Target, an RNA polymerase sigma-70 factor (ECF subfamily) from Chitinophagaceae: MTSESIDNQLMFRVKEGNLDQMGLLFDRHHRSLYGFFYHNTGLKNESEDLVQTVFMNMIRSRATFTGSHKFETWMYTIARNALKDHYRKNKRSAGFVDADEVTSQLKDSAEADDKIHRKEEERLLKKALELLNETDRELIILSRYQEMKYQEIAVLMNLSEGAIKVRIHRAVKQLKENYLQLSHKTILS

Starting design, a 63-residue minibinder: MDEKEIEELLELFRKYGSKLPFELRILILLAIRIFEESNGGSSESIKRYLRKVIRRVKRFLRR

Modelled complex:
């Protein structure tokens, strides 16, 4: 029994009235879903709230799961809607999300040189992701961190697989350029 | 079914919710939502699920 088949079975049981099976889907998926939101927003507390929102919405909208696509594709449809609503709320009230100030407090523990270099690389990658537009960032996160196949991302975004390939290639190129620019600034400062 | 399990979950959330890691907080809230969506009553499977969440929270709090 594959992981994908297990998820679909659990979600069909939820649809049939066995709502407690959503607890099993939570255990299986909350970490990856948190990672999706955190890589997109850079905000710990908001990412936790978005995970909660997705699971509540999956219960509310359970009738929309038909099994025509994998459970994960359906879950990320709901997650993307929650992310869009998050961006609209922040855009309307405060402008862009300020993720830079959240991490400045964490410089106190210098333990090993490898840990320091990995932490700096992680900060630079996070900042490089933040410099992308929302669509390019999401595409990299879906393809690289969530490891979704391009066919699944194409369904999720209602685009052709060819368009997805081209956009991901461009987004990865832009990410590399952003990362290199930030690395040069860090070395010079 | 009577209200013992749901009342205990609500009390745990009220007392300790801000001290719990986010996954346990969401598990409690999800369990409450599942109870509400189950016509306000409970089958034995819902009751067992609520007890499972309660035990999980209490085990964490013993640390």
């Amino acid at each position: 029994m594959t992981s994908e088949s297990i998820d679909n079975q659990l979600m069909f049981r939820v649809k049939e009235g066995n709502l407690d099976q959503m607890g099993l889907l939570f255990d299986r998926h909350h970490r990856s879903l948190y990672g999706f939101f955190y890589h997109n927003t850079g905000l710990k507390n908001e990412s936790e709230d978005l995970v909660q929102t997705v699971f509540m919405n999956m219960i509310r909208s359970r009738a929309t799961f038909t099994g025509s696509h994998k459970f994960e594709t359906w879950m990320y449809t709901i997650a993307r809607n929650a992310l869009k609503d998050h961006y609209r709320k922040n855009k309307r009230s405060a402008g862009f999300v300020d993720a830079d100030e959240v991490t400045s407090q964490l410089k106190d523990s210098a333990e090993a040189d490898d840990k320091i270099h990995r932490k700096e690389e992680e900060r630079l990658l996070k900042k490089a992701l933040e410099l992308l537009n929302e669509t390019d960032r999401e595409l990299i996160i879906l393809s690289r961190y969530q490891e979704m196949k391009y066919q699944e991302i194409a369904v999720l975004m209602n685009l052709s697989e060819g368009a997805i390939k081209v956009r991901i290639h461009r987004a990865v190129k832009q990410l590399k350029e952003n990362y290199l620019q930030l690395s040069h600034k860090t070395i010079l400062s | 079914m009577d209200e013992k399990e749901i009342e205990e979950l609500l009390e745990l959330f009220r007392k300790y919710g801000s001290k719990l890691p986010f996954e346990l907080r969401i598990l409690i809230l999800l369990a409450i939502r599942i109870f509400e969506e189950s016509n306000g009553g409970s089958s034995e499977s819902i009751k067992r699920y609520l007890r499972k969440v309660i035990r999980r929270v209490k085990r964490f709090l013993r640390r």

The site was a largely helical surface of the target, with a nonpolar patch (L19, M22, F26, V51, F55, M56, I59) and charged residues around it (D20, D27, E48, R60, R62). The binder's second helix lay along it, making contact through F22, E23, I26, L27, L30, R33 and I34, while R25 and E37 formed salt bridges with target E48 and R62. From the third helix, I46 and Y49 touched target D20, and R56 paired with target D27.

All structures and outcomes here were computed rather than measured, and real binding may differ. Each candidate was made from the best design so far, the incumbent, and compared with it.

## Candidate 1

L30Q+E37D+Y49F+R56I left the binder with much weaker predicted binding, and it could not be placed reliably on the target. Binder L30 had rested on target M22 and F26, a nonpolar setting ill suited to glutamine's amide. The other mutations shortened the acid that reached target R62, removed a hydroxyl near target D20 and took away the charge facing target D27. Any of these could have contributed.

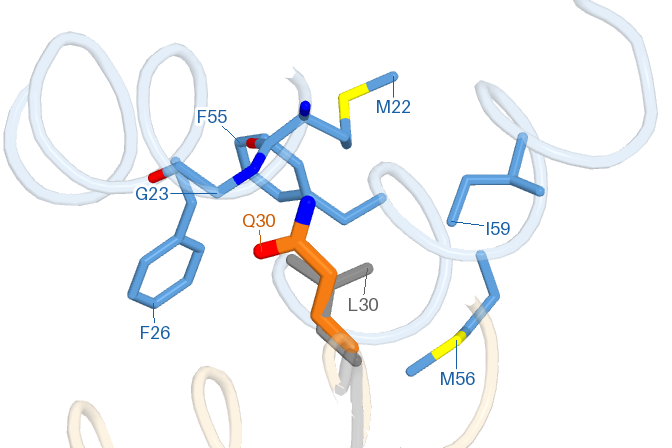
L30Q, laid onto the earlier design's pose near target M22 and F26, with the old side chain gray, the new one orange and target residues blue. Dashes in these pictures mark polar contacts in a single prediction; the text goes by what most predictions agree on, which may be fewer bonds.

## Candidate 2

Against the incumbent, R33Y+R56L lost heavily on predicted affinity. Binder Y33 kept arginine's contact with target M56, reached I59 and hydrogen-bonded to R60. However, binder L56 found no lasting partner where arginine had paired with target D27, and binder E37 slipped off target L19 and I59. These losses may have outweighed the tyrosine's gains.

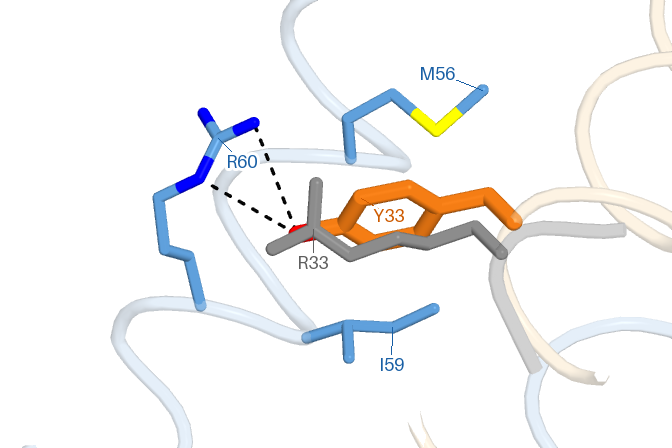
R33Y beside target M56, I59 and R60.

## Candidate 3

With L29K+S45R, the binding prediction improved. Binder S45, in the third helix, had only grazed target D20; the longer, positive arginine lay against target N18 and D20 and formed a salt bridge with the latter. Binder K29, like the leucine before it, merely brushed target Q52 and M56. The new charge pair was the likelier explanation, though neither mutation was tested alone. This candidate became the incumbent.

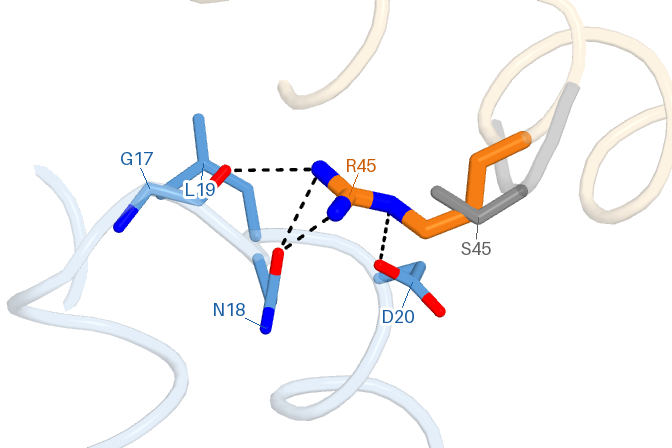
S45R beside target N18, L19 and D20.

## Candidate 4

For this binder, R33W+R45N was predicted to hinder binding severely. Tryptophan at binder position 33 extended the contact from target M56 to I59 and R60, but binder L30 and E37 both lost touch with I59. The short, neutral N45 gave up the salt bridge and hardly reached target N18 or D20. Lost charge pairing, crowding by the large ring, or both could have been responsible.

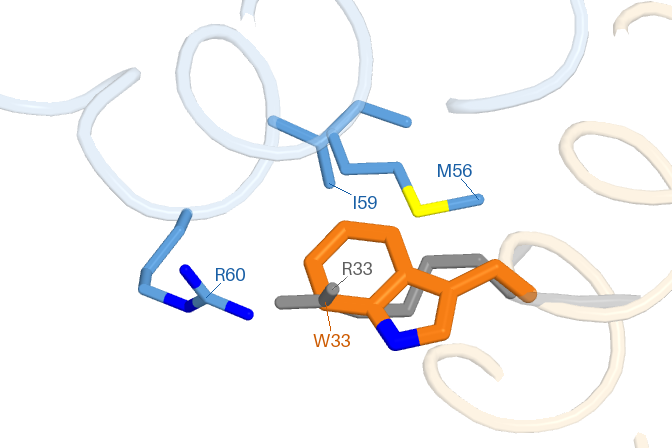
R33W beside target M56, I59 and R60.

## Candidate 5

E23V+R33S produced a far weaker binder in the model. Binder V23 retained the glutamate's contact with target H30 and also touched F26, but offered no acidic group to the histidine. Binder S33 only skimmed target M56 and I59, and binder L30 lost its contact with I59. Serine was probably too small to cover the surface on which arginine's long stem had rested.

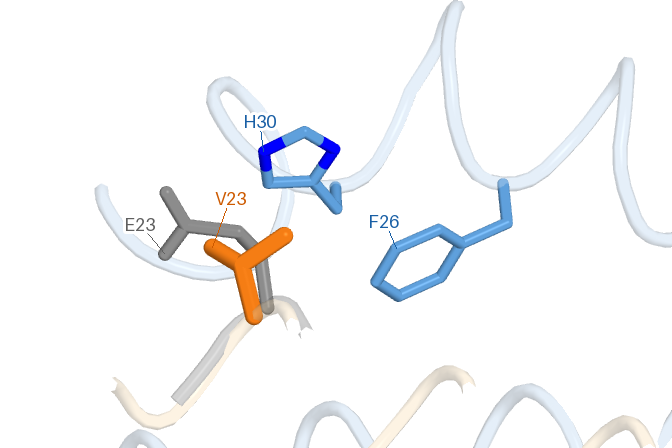
E23V beside target F26 and H30.

## Candidate 6

The L27N+E37L variant fell far behind the incumbent in computed affinity. Binder N27 still touched target F26, as leucine had. Binder L37 kept the glutamate's contact with target L19 but lost I59 and the salt bridge to R62, and binder L30 also left I59. A new salt bridge between binder K52 and target D27 evidently did not compensate.

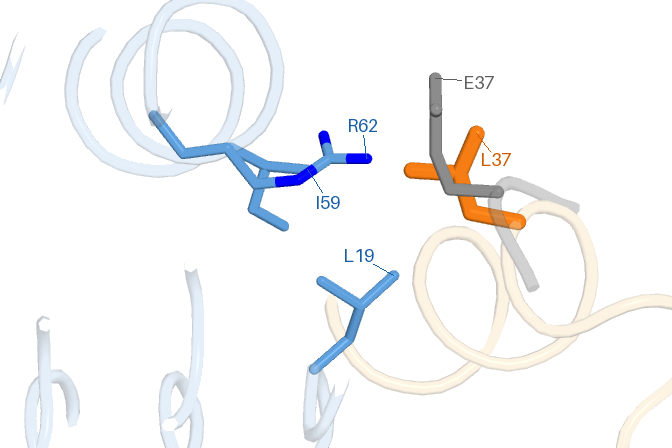
E37L beside target L19, I59 and R62.

## Candidate 7

F22W+R33L+K47E+Y49L lowered predicted binding sharply. Binder W22 added target V51 to the phenylalanine's contacts with Y34 and E48, and binder L33 covered target I59 as well as M56. Binder L49 kept target D20 but lost G23, while position 47 had no lasting contact before or after.

Elsewhere, binder R25 lost its salt bridge to target E48, and binder L30 exchanged target I59 for F55. This mixture of gains and losses did not identify a cause.

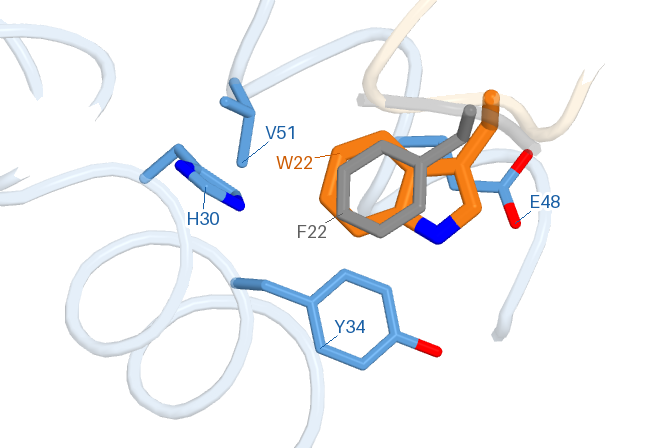
F22W beside target H30, Y34, E48 and V51.

## Candidate 8

For this binder, F22K+Y49H was expected to harm binding greatly, and no dependable pose emerged. Binder F22 had lain against target Y34 and E48, and binder Y49 against target D20 and G23. Lysine might in principle pair with E48, but it lacks a flat face to set against the tyrosine, whereas histidine at least kept a ring at position 49.

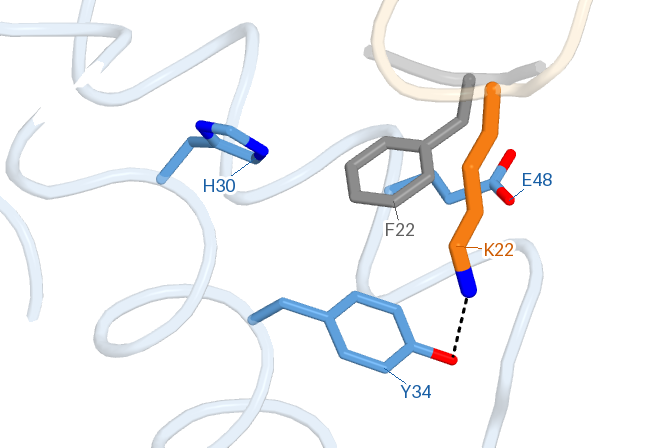
F22K beside target H30, Y34 and E48.

## Candidate 9

L30F+R45I left a much poorer predicted binder, with no trustworthy placement on the target. In the incumbent, binder L30 sat among target M22, F26, M56 and I59, where a rigid ring may have been hard to accommodate despite being nonpolar. Isoleucine also could not reproduce the salt bridge from binder R45 to target D20.

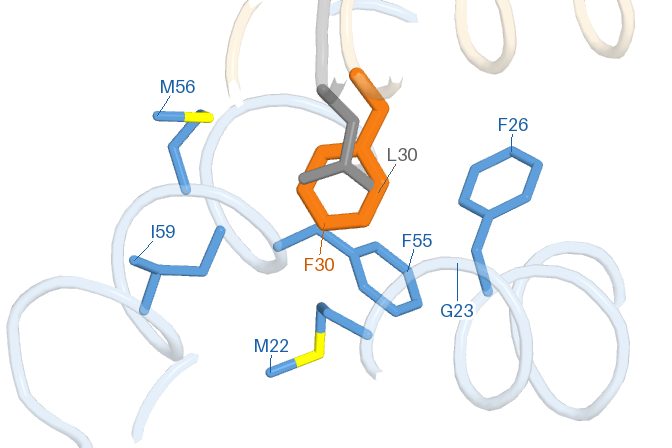
L30F among target M22, F26, M56 and I59.

## Candidate 10

Against the incumbent, I26F+K29R+R33L+R56H lost by a wide margin on predicted affinity, and its pose was uncertain. Binder I26 had fitted against target F26, V51 and Q52, where phenylalanine would need more room. Histidine, shorter and mostly neutral, was an unlikely substitute for binder R56 opposite target D27. The effects of the mutations at positions 29 and 33, both near target M56, could not be separated from these.

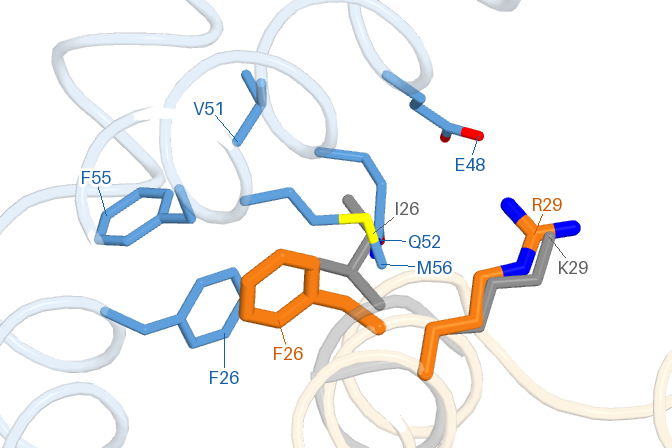
I26F and K29R near target F26, V51, Q52 and M56.

## Candidate 11

With L30V+R33S+S38A+R56A, the binding prediction worsened greatly, and the model settled on no convincing complex. Every mutation made a side chain smaller. Binder positions 30 and 33 had covered the patch around target M56, and R56 had paired with target D27, so lost packing and charge pairing were plausible causes. Binder S38 had made only glancing contact with target L19.

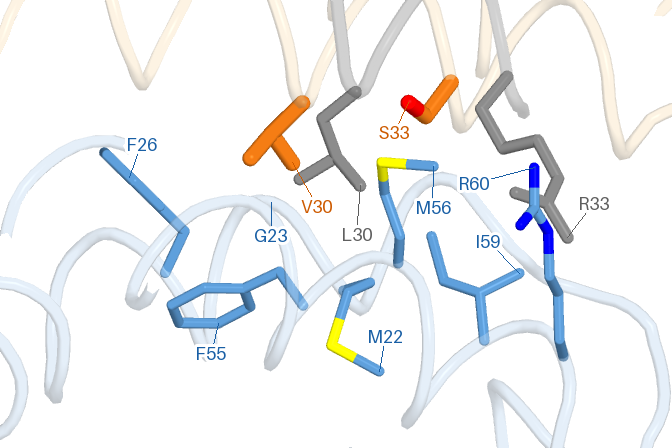
L30V and R33S facing target M22, F26, M56 and I59.

## Candidate 12

For this binder, F22W+L27Q+L30M+R33L was predicted to help binding. Binder W22 spread beyond target Y34 and E48 to H30 and V51, and Q27 kept leucine's contact with target F26. Binder M30 retained target M22, F26 and I59 while trading M56 for F55. Binder L33 covered target M56, I59 and R60, where arginine had touched only M56.

Binder K29 also settled against target Q52, and I34 against target I59. Broader packing apparently outweighed the lost contacts of binder E23, R25 and E37 with target H30, E48 and I59, respectively. F22W and R33L had both appeared in candidate 7, so their value probably depended on the accompanying residues, perhaps the flexible methionine. All four mutations passed into the new incumbent.

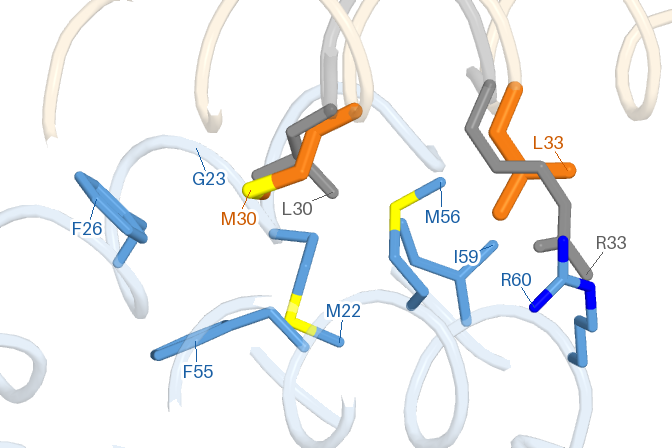
L30M and R33L against target M22, F26, F55, M56, I59 and R60.

## Candidate 13

I26V+L33Y left the binder about equally good in the prediction, and the incumbent stayed. The smaller V26 kept target F26 and Q52 but lost V51. Binder Y33 touched target M56, I59 and R60, as leucine had, and binder M30 gained M56. Binder K29 left target Q52, and the salt bridge from binder E37 to target R62 disappeared, suggesting that it was dispensable here. Tyrosine's acceptance also cast suspicion on R56L in candidate 2, although the backgrounds differed.

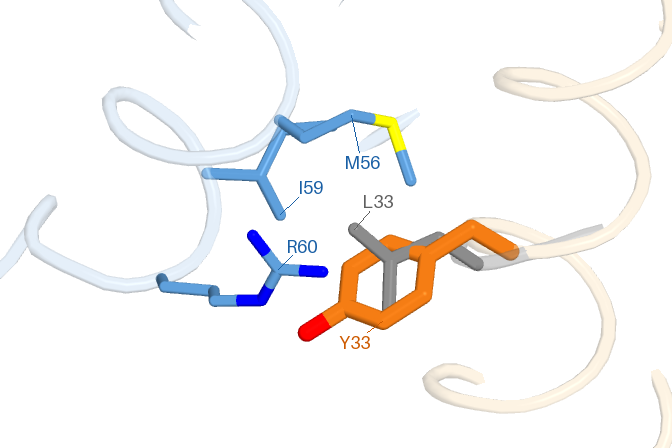
L33Y beside target M56, I59 and R60.

## Candidate 14

Against the incumbent, E23K+I26M+K29T+M30V lost badly on modelled affinity. Binder V30 kept target F26 and F55 but fell short of M22 and I59, which methionine had reached. Binder M26 exchanged target V51 for E48, K23 shifted from target F26 to H30, and T29 still touched target Q52.

Binder L33, I34 and E37 also lost contact with target R60, I59 and L19, respectively. Thinner packing seemed to matter more than the gains, which included a restored salt bridge from binder R25 to target E48 and a hydrogen bond from binder Q27 to target D27.

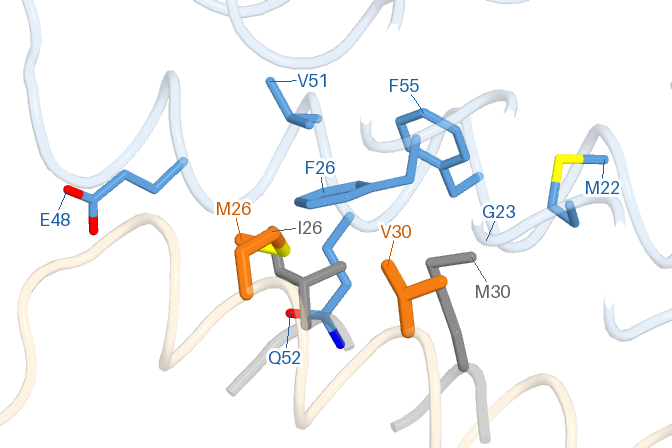
M30V and I26M near target M22, F26, E48, V51 and F55.

## Candidate 15

With E23D+Y49H, predicted binding was essentially unchanged, and neither mutation was carried forward. Binder D23 preserved both the negative charge and the contact with target F26. Binder H49 stayed on target D20 but lost tyrosine's contact with G23. Since Y49H was tolerated here, F22K became the likelier source of the loss in candidate 8.

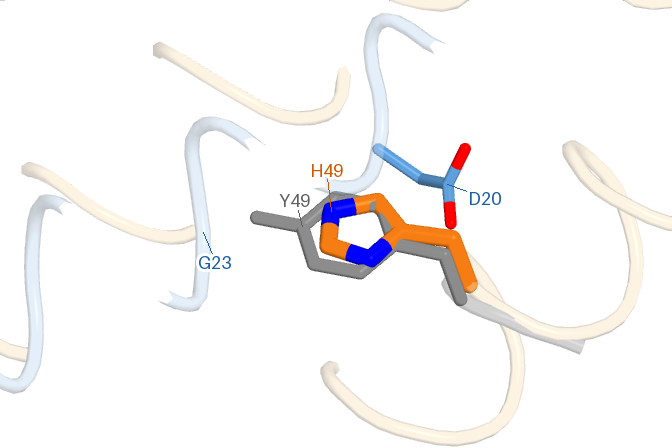
Y49H beside target D20 and G23.

## Candidate 16

For this binder, E23K+M30L+R45E+Y49S was computed to hinder binding strongly. Binder R45 had lain against target N18 and D20, hydrogen-bonding to N18; glutamate scarcely touched either and brought a like charge toward D20. Binder L30 kept target M22 and gained M56 but lost F26, F55 and I59. Binder S49 lost target G23, while K23 added target H30 to its contact with F26. Charge repulsion and reduced packing were both plausible causes.

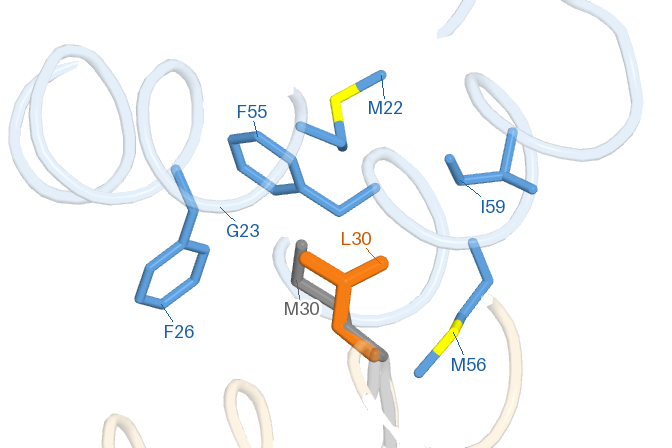
M30L near target M22, F26, F55, M56 and I59.

## Candidate 17

I26T+M30H+I34E+R45V left the binder far weaker in the prediction, without a credible pose. It put polar or charged groups at binder positions 26, 30 and 34, which had covered nonpolar target residues including L19, M22, F26, V51 and I59. Burying such groups without partners is generally costly. Binder E34 could also have repelled target D20, which no longer had R45 beside it.

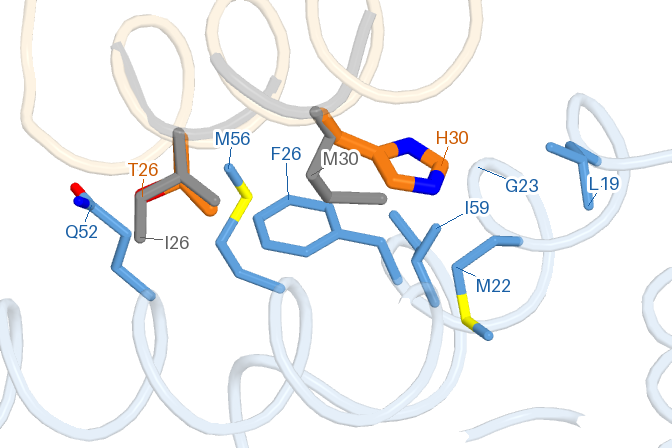
M30H and I26T, laid onto the earlier design's pose near target M22, F26, Q52 and I59.

## The final design

Candidate 12 was the best overall, with a confidently modelled interface and much stronger predicted binding than the start. It carried F22W+L27Q+L29K+L30M+R33L+S45R.

Final sequence: MDEKEIEELLELFRKYGSKLPWELRIQIKMAILIFEESNGGSSERIKRYLRKVIRRVKRFLRR

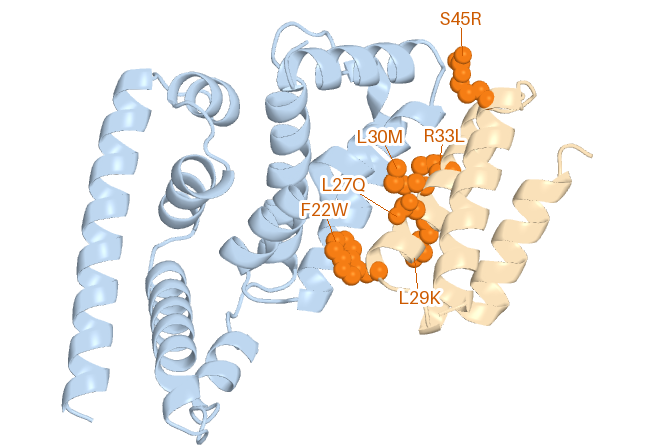
The final complex, with the target pale blue, the binder pale orange and side chains that differ from the start shown as orange spheres.

Because mutations always came in groups, preferences at single positions remained inferences. The predictions favored a largely nonpolar face on the binder's second helix: a large aromatic at 22 against target Y34, isoleucine or valine at 26 against target F26, flexible methionine at 30 between target M22, F26, F55 and I59, leucine or tyrosine at 33 over target M56, and isoleucine at 34 against target L19 and I59.

Around that face, they favored binder arginines at 45 and 56, opposite target D20 and D27, an acid at 23, and tyrosine or histidine at 49. Binder E37 was worth keeping, although its salt bridge did not appear essential. Changes to avoid, all seen only in designs predicted to bind much worse, were polar residues or phenylalanine at binder positions 26 and 30, small side chains at 30 or 33, lysine at 22, an acid near target D20, and replacement of R45 or R56.